# Fitting a nanobody to a LytR/CpsA/Psr C-terminal domain

A protein surface that mixes greasy side chains, charged groups and exposed backbone poses a double problem: a binder must cover the nonpolar parts while finding partners for the polar groups it shields from water. The site considered here, on a LytR/CpsA/Psr regulator C-terminal domain-containing protein from Gemmatimonadota, is such a surface. All structures and binding outcomes described are computed, not measured.

Target sequence: MRRVALAVITLAVGAAGVWWTWQRLAADQSEFPIPGEGDHVAVEVLNATGIDGLARAITRQLRHRGIDVVYFGTAPTDTLQTTIIAVRGADTAVAGRVRDALGVGRIVIDQDPRLLLDASVLLGRDAAPTGHFSP

Starting nanobody: EVQLQESGGGLVQAGGSLRLSCAASGSISSYNVLGWYRQAPGKQREVVAVISSNGRTRYVDSVKGRFTISRDNAKNTVYLQMNSLKPEDTAVYYCNVRKSFSSPDDEWGKGTLVTVSS

The two are predicted to dock like this:
Amino acid sequence: MRRVALAVITLAVGAAGVWWTWQRLAADQSEFPIPGEGDHVAVEVLNATGIDGLARAITRQLRHRGIDVVYFGTAPTDTLQTTIIAVRGADTAVAGRVRDALGVGRIVIDQDPRLLLDASVLLGRDAAPTGHFSP
Amino acid sequence: EVQLQESGGGLVQAGGSLRLSCAASGSISSYNVLGWYRQAPGKQREVVAVISSNGRTRYVDSVKGRFTISRDNAKNTVYLQMNSLKPEDTAVYYCNVRKSFSSPDDEWGKGTLVTVSS
């Protein structure tokens, strides 16, 4: 009786954990409305800090300011202190709009028109909220 | 690393349609930015379309409304549906995969020729 009940509970907890993880992964990239048509500034946001949830939080902030975050994820490094805003498209002024929406960042010019992207945002620790940050 | 092979190119009349496929030798699920590029004779390679892992797509202006990029991770394949083809769409079409937009490490296909006759 107890061994069968324990096995059932363990399987149910495991299945619920897998289902919950899958639901969170499926929802992560679609949390905010897809931007409509028009000439929005299109960026990628990469977390280079190791702070869980930072790219998602900054994506929410940028999207509220009208910036089209077309991808957010994790950078290969996790030790960046100063956020970098790399201009990818022809319009170098776009980085100032991203900087204003973000509140931090050093602007670098590293254009690549093959990306179909206006800028890459590499989040450093200076982009993390001071005080009460809970991911 | 994966190897990419395009197919579905050929000769088509203006106004016609083609569907390009890019088959990968292994899983593409770890590549977050997939794209199609083209190179016309005497021109530099240009971007046509990109798709990110969350399904967002972007297109060069000259193909918006006519071309659709898509992917099937289970088949490790990227597609380009090309409708309302014009002679200026004539080019060798290449697929490309990369980890993120800014990643320096990418993989290119060998290309497939599309010729659109008037």

Residues are numbered sequentially along each chain, not by an antibody scheme. In the starting model, the binder's CDR3 loop meets target E44, V70, Y71, L115 and L117, and CDR1 also touches Y71. CDR2 spans target A42, D68, V70 and L116, while framework residues Y37 and V47 rest against target R114.

Each mutant is made from and compared with the running best, initially the starting nanobody. Replacements are always in the binder and are carried forward only where stated.

## S102N

With S102N in CDR3, predicted affinity falls sharply. The serine hydrogen-bonds to target E44 through both its backbone and its hydroxyl. Asparagine is also polar, but its longer side chain may not fit this arrangement. The mutant cannot be placed reliably on the target, so its contacts are unknown.

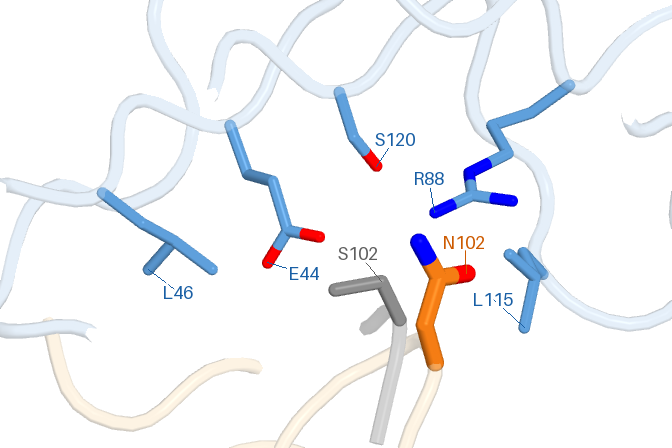
S102N overlaid on the earlier pose, with the old side chain gray, the new one orange, and target E44, R88 and S120 blue. Each close-up shows one of several predicted models, with close polar atoms joined by dashes; the description keeps to bonds found in a majority of the models.

## S102V

Predicted binding is also much weaker with S102V. Valine has no hydroxyl to offer target E44, and again no dependable pose emerges. Together, the two replacements suggest a need for both small size and a hydrogen-bond donor.

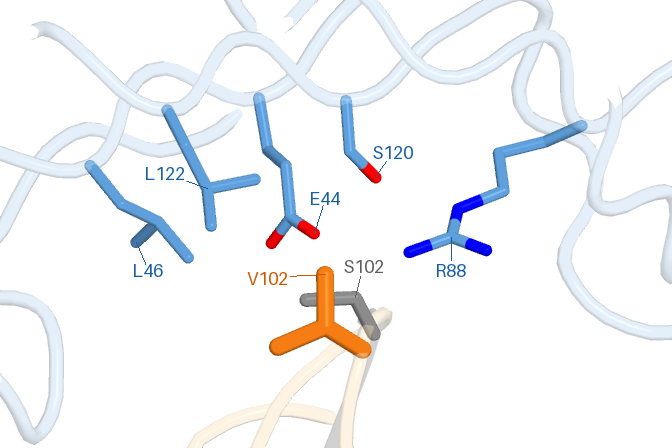
S102V near target E44, L46 and S120.

## R58N

The CDR2 replacement R58N lowers predicted affinity. Like arginine, asparagine touches target L116 and hydrogen-bonds to its backbone, but it no longer contacts target A42. Arginine's longer reach may be what matters.

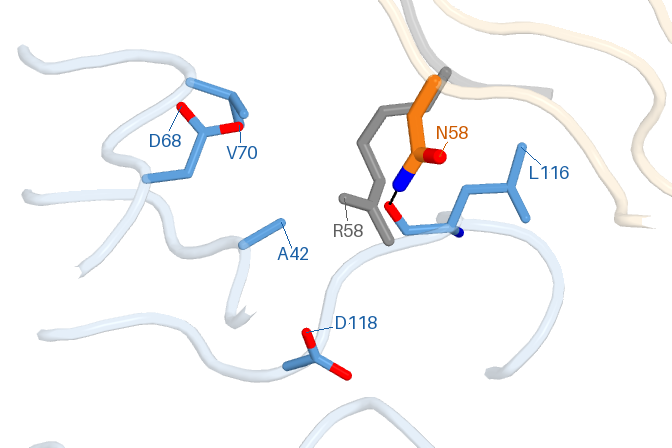
R58N with target A42, L116 and D118.

## S52M and R56M

The double mutant S52M/R56M underperforms in silico by a wide margin. Both methionines lie against target V70, but the serine's hydrogen bond to the V70 backbone and the arginine's salt bridge to target D68 disappear. In CDR3, F101 loses target Y71 and S102 loses its backbone bond to target E44. Either replacement, or both, could be responsible.

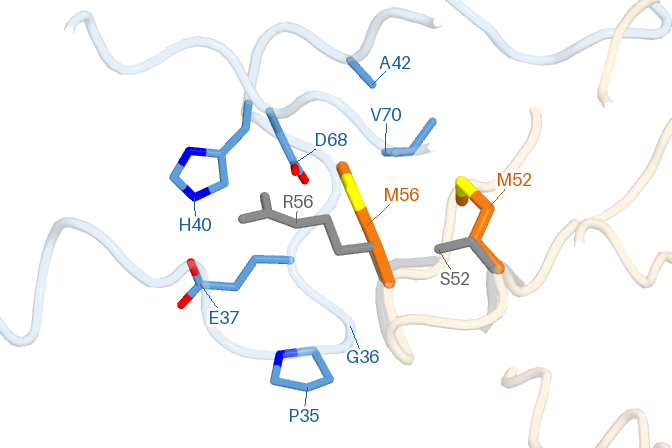
S52M and R56M near target A42, D68 and V70, with the old binder overlaid on the new pose.

## R56F

Predicted affinity rises with R56F, which becomes the running best. Phenylalanine gives up the salt bridge to target D68, keeps contact with V70 and adds A42. Covering these nonpolar residues plausibly offers more than a charge pair that competes with water. The gain comes even though binder R58 loses target A42 and its bond to L116, and binder F101 loses target L115.

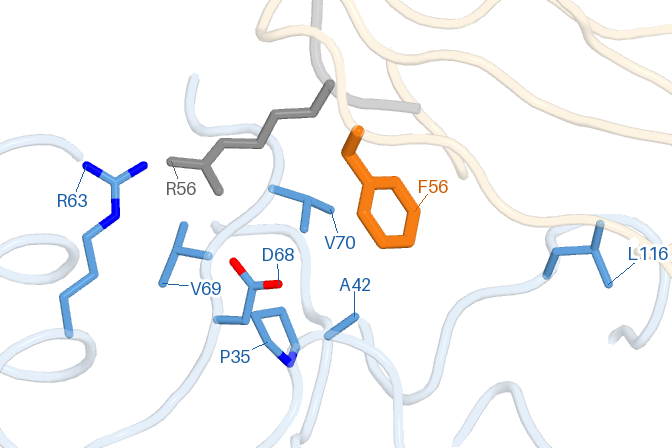
R56F with target A42, D68 and V70.

## V50E and F101Y

Combining V50E with F101Y makes predicted binding far weaker. Glutamate keeps valine's contact with target L116 and adds L115 and a bond to the L116 backbone. Tyrosine retains phenylalanine's contacts except target Y71. Burying a carboxylate among leucines may cost more than one hydrogen bond repays, but this mutant does not separate the two effects.

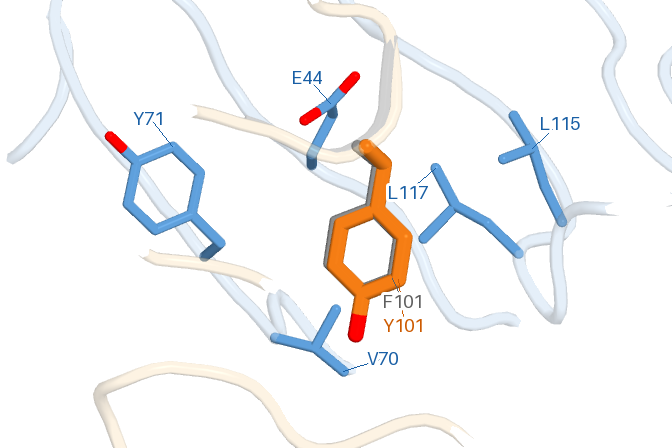
F101Y with target E44, V70, Y71 and L117.

## N54Q

N54Q increases predicted affinity and joins R56F in the running best. Asparagine touches target V70 and bonds to its backbone; glutamine, one methylene longer, instead lies against Y71 and F72 and bonds to the F72 backbone. Nearby, binder R58 regains target A42 and the L116 bond while losing a salt bridge to D118, and binder F56 leaves A42. The benefit could come from either the direct contacts or this rearrangement.

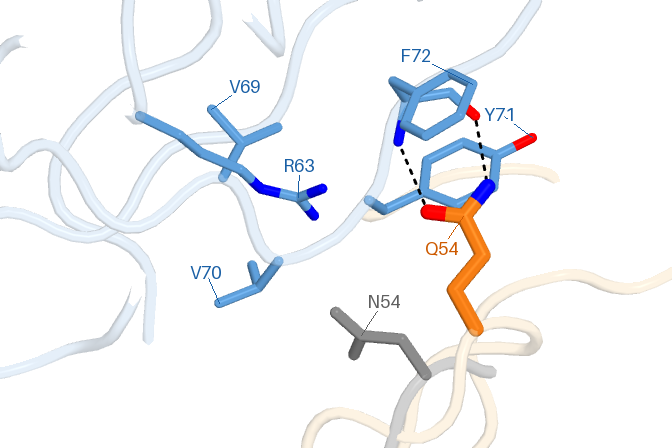
N54Q beside target V70, Y71 and F72.

## S100V and F101L

When S100V and F101L are made together, predicted affinity decreases steeply. In the running best, S100 touches target L46 and Y71, while F101 fits against E44, V70, Y71 and L117. The mutant has no trustworthy pose. Leucine may substitute poorly for a broad, flat ring, or the branched valine may disturb the loop.

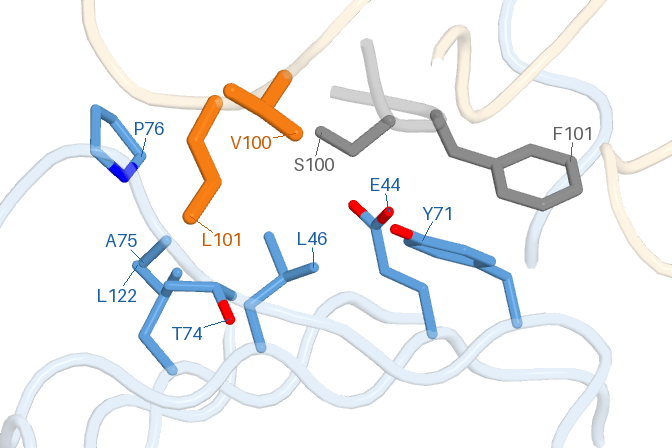
S100V and F101L overlaid on the earlier pose, near target E44, L46 and Y71.

## R98L

Predicted affinity is much lower for R98L. Both side chains only graze target L115, so direct contact does not explain the result. Elsewhere, binder Y37 loses its bond to the target R114 backbone and binder S100 loses L46 and Y71, although binder R58 and F101 gain contacts. Arginine may help hold CDR3 in position.

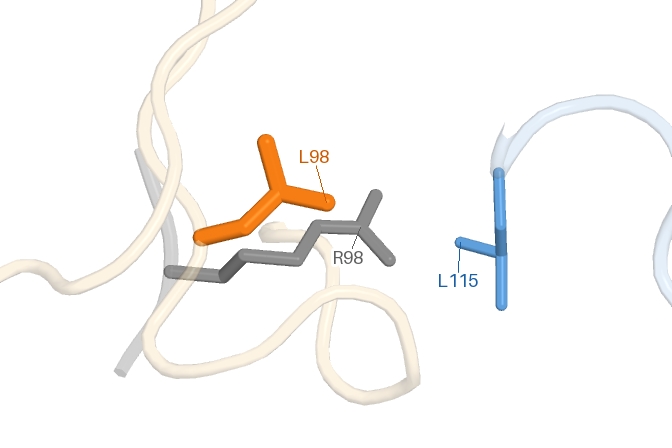
R98L beside target L115.

## Q54G

Q54G leaves predicted affinity essentially unchanged, and the running best keeps glutamine. Glycine makes no persistent target contact, giving up Y71 and F72, while neighbouring contacts reshuffle. Glutamine's bond to F72 therefore seems dispensable, and the earlier gain may owe something to removing asparagine.

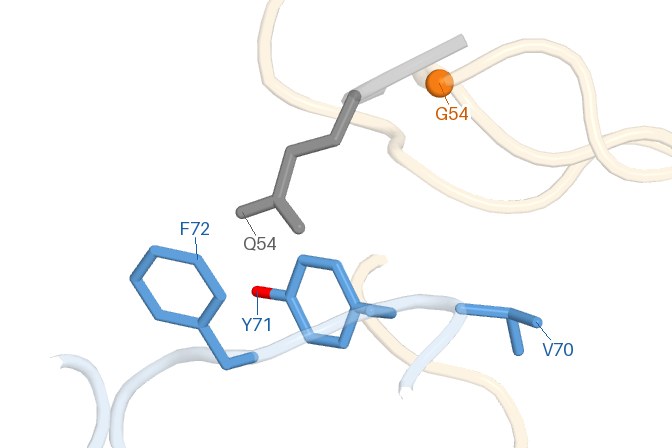
Q54G with target V70, Y71 and F72.

## Q54F and F101N

The pair Q54F and F101N greatly underperforms in silico. F54 covers target V70, Y71 and F72 but lacks the bond to the F72 backbone. N101 adds hydrogen bonds to target E44 and Y71, yet loses the ring's packing against V70 and Y71, and the binder shifts. Extra polar bonds may not compensate for lost nonpolar cover, though neither replacement is isolated.

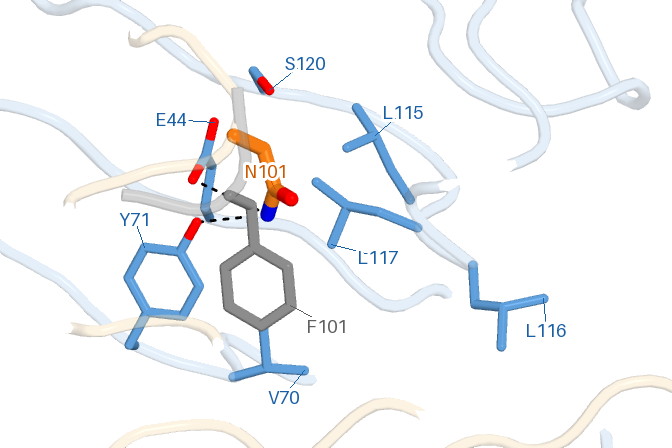
F101N with target E44, V70, Y71 and L117.

## N32R

In CDR1, N32R causes a large fall in predicted affinity. Asparagine both touches and hydrogen-bonds to target Y71, whereas the arginine mutant cannot be positioned with confidence. A long, charged side chain probably fits poorly where the compact amide sits.

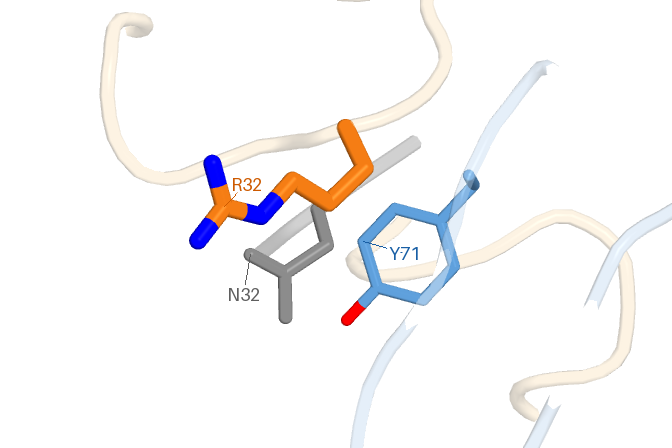
N32R beside target Y71.

## S52V

Predicted binding is far weaker with S52V. Valine touches target Y71 but cannot reproduce the hydroxyl's bond to the V70 backbone. Binder Q54 also loses target F72, although some contacts form elsewhere. As with the methionine tried here, losing the serine's bond accompanies a large penalty, suggesting that it anchors CDR2.

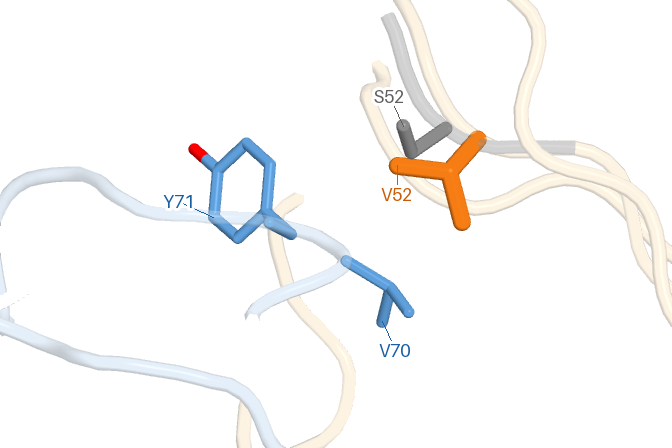
S52V with target V70 and Y71.

## S100D

S100D sharply decreases predicted affinity. Aspartate abandons the serine's contacts with target L46 and Y71 and only brushes R60 as the binder moves. A negative charge is probably unwelcome on this largely nonpolar patch near target E44.

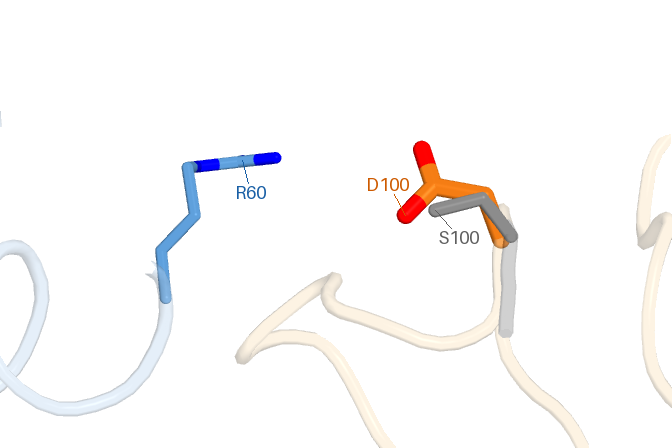
S100D and target R60, with the old binder overlaid on the new pose.

## S100F and F101Y

The mutant carrying S100F and F101Y outperforms the running best in silico, and both replacements are carried forward. F100 keeps target L46 and Y71 and extends to P76, while Y101 preserves the contacts of F101. Broader nonpolar cover is a plausible cause, but neither replacement can be credited alone. Tyrosine's acceptability here does point toward V50E as the liability in the earlier pairing.

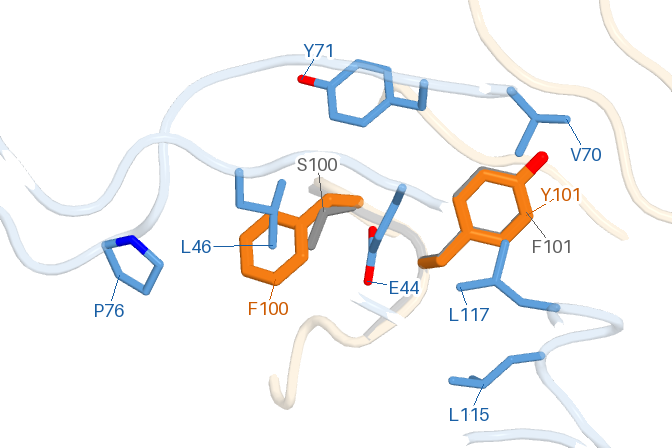
S100F and F101Y with target E44, L46, Y71 and P76.

## Y101K

With Y101K, predicted affinity is far lower. Tyrosine lies against target E44, V70, Y71 and L117; lysine yields no reliable pose. Although its charge could in principle complement E44, its flexible chain probably cannot replace the ring's surface.

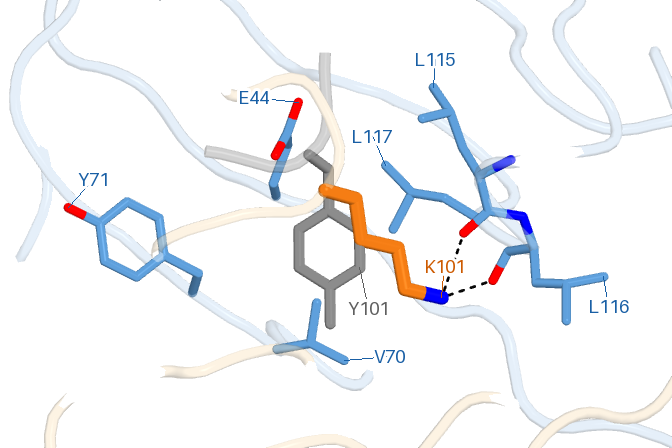
Y101K with target E44, V70, Y71 and L117.

## F100Y

Predicted binding stays about the same with F100Y, so phenylalanine remains. Both rings contact target L46, Y71 and P76, and the added hydroxyl appears to make little difference.

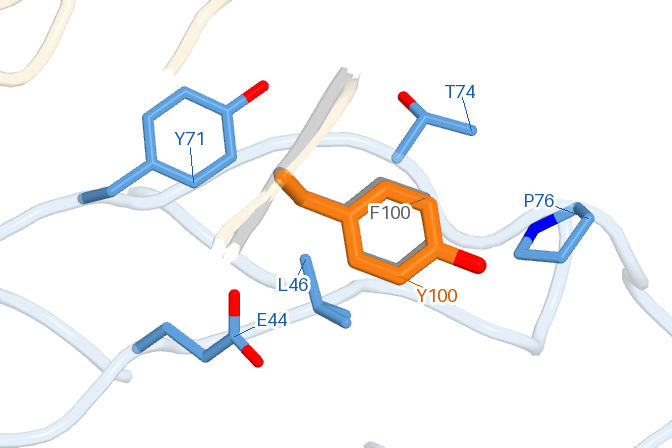
F100Y with target L46, Y71 and P76.

## The design with N54Q, R56F, S100F and F101Y

The best design overall carries these four replacements, and its predicted affinity is far higher than that of the starting nanobody. Its interface is modelled with confidence.

Final sequence: EVQLQESGGGLVQAGGSLRLSCAASGSISSYNVLGWYRQAPGKQREVVAVISSQGFTRYVDSVKGRFTISRDNAKNTVYLQMNSLKPEDTAVYYCNVRKFYSSPDDEWGKGTLVTVSS

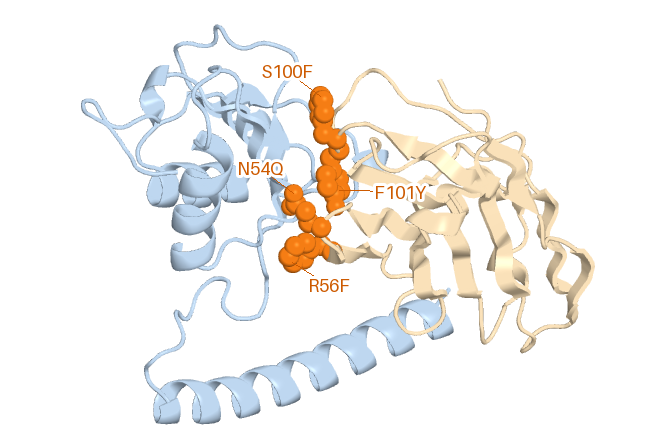
The final complex, with the target pale blue, the binder pale orange, and the N54Q, R56F, S100F and F101Y side chains as orange spheres.

## What this target wants from a binder

The predictions favor aromatic rings over the target's nonpolar patches: phenylalanine at binder position 56 against V70, phenylalanine or tyrosine at 100 against L46, Y71 and P76, and either ring at 101 against E44, V70, Y71 and L117.

They also favor small polar residues at the hydrogen-bonding positions: binder S52 for the target V70 backbone, S102 for target E44, and N32 for target Y71. Arginine is preferred at binder positions 58 and 98, while 54 accepts glutamine or glycine. Binder Y37, V47 and V50 complete the interface around target R114 and L116.

The predictions argue against enlarging the serines at 52 and 102, placing the tested charges at 32, 100, 101 and probably 50, or giving up the ring at 101.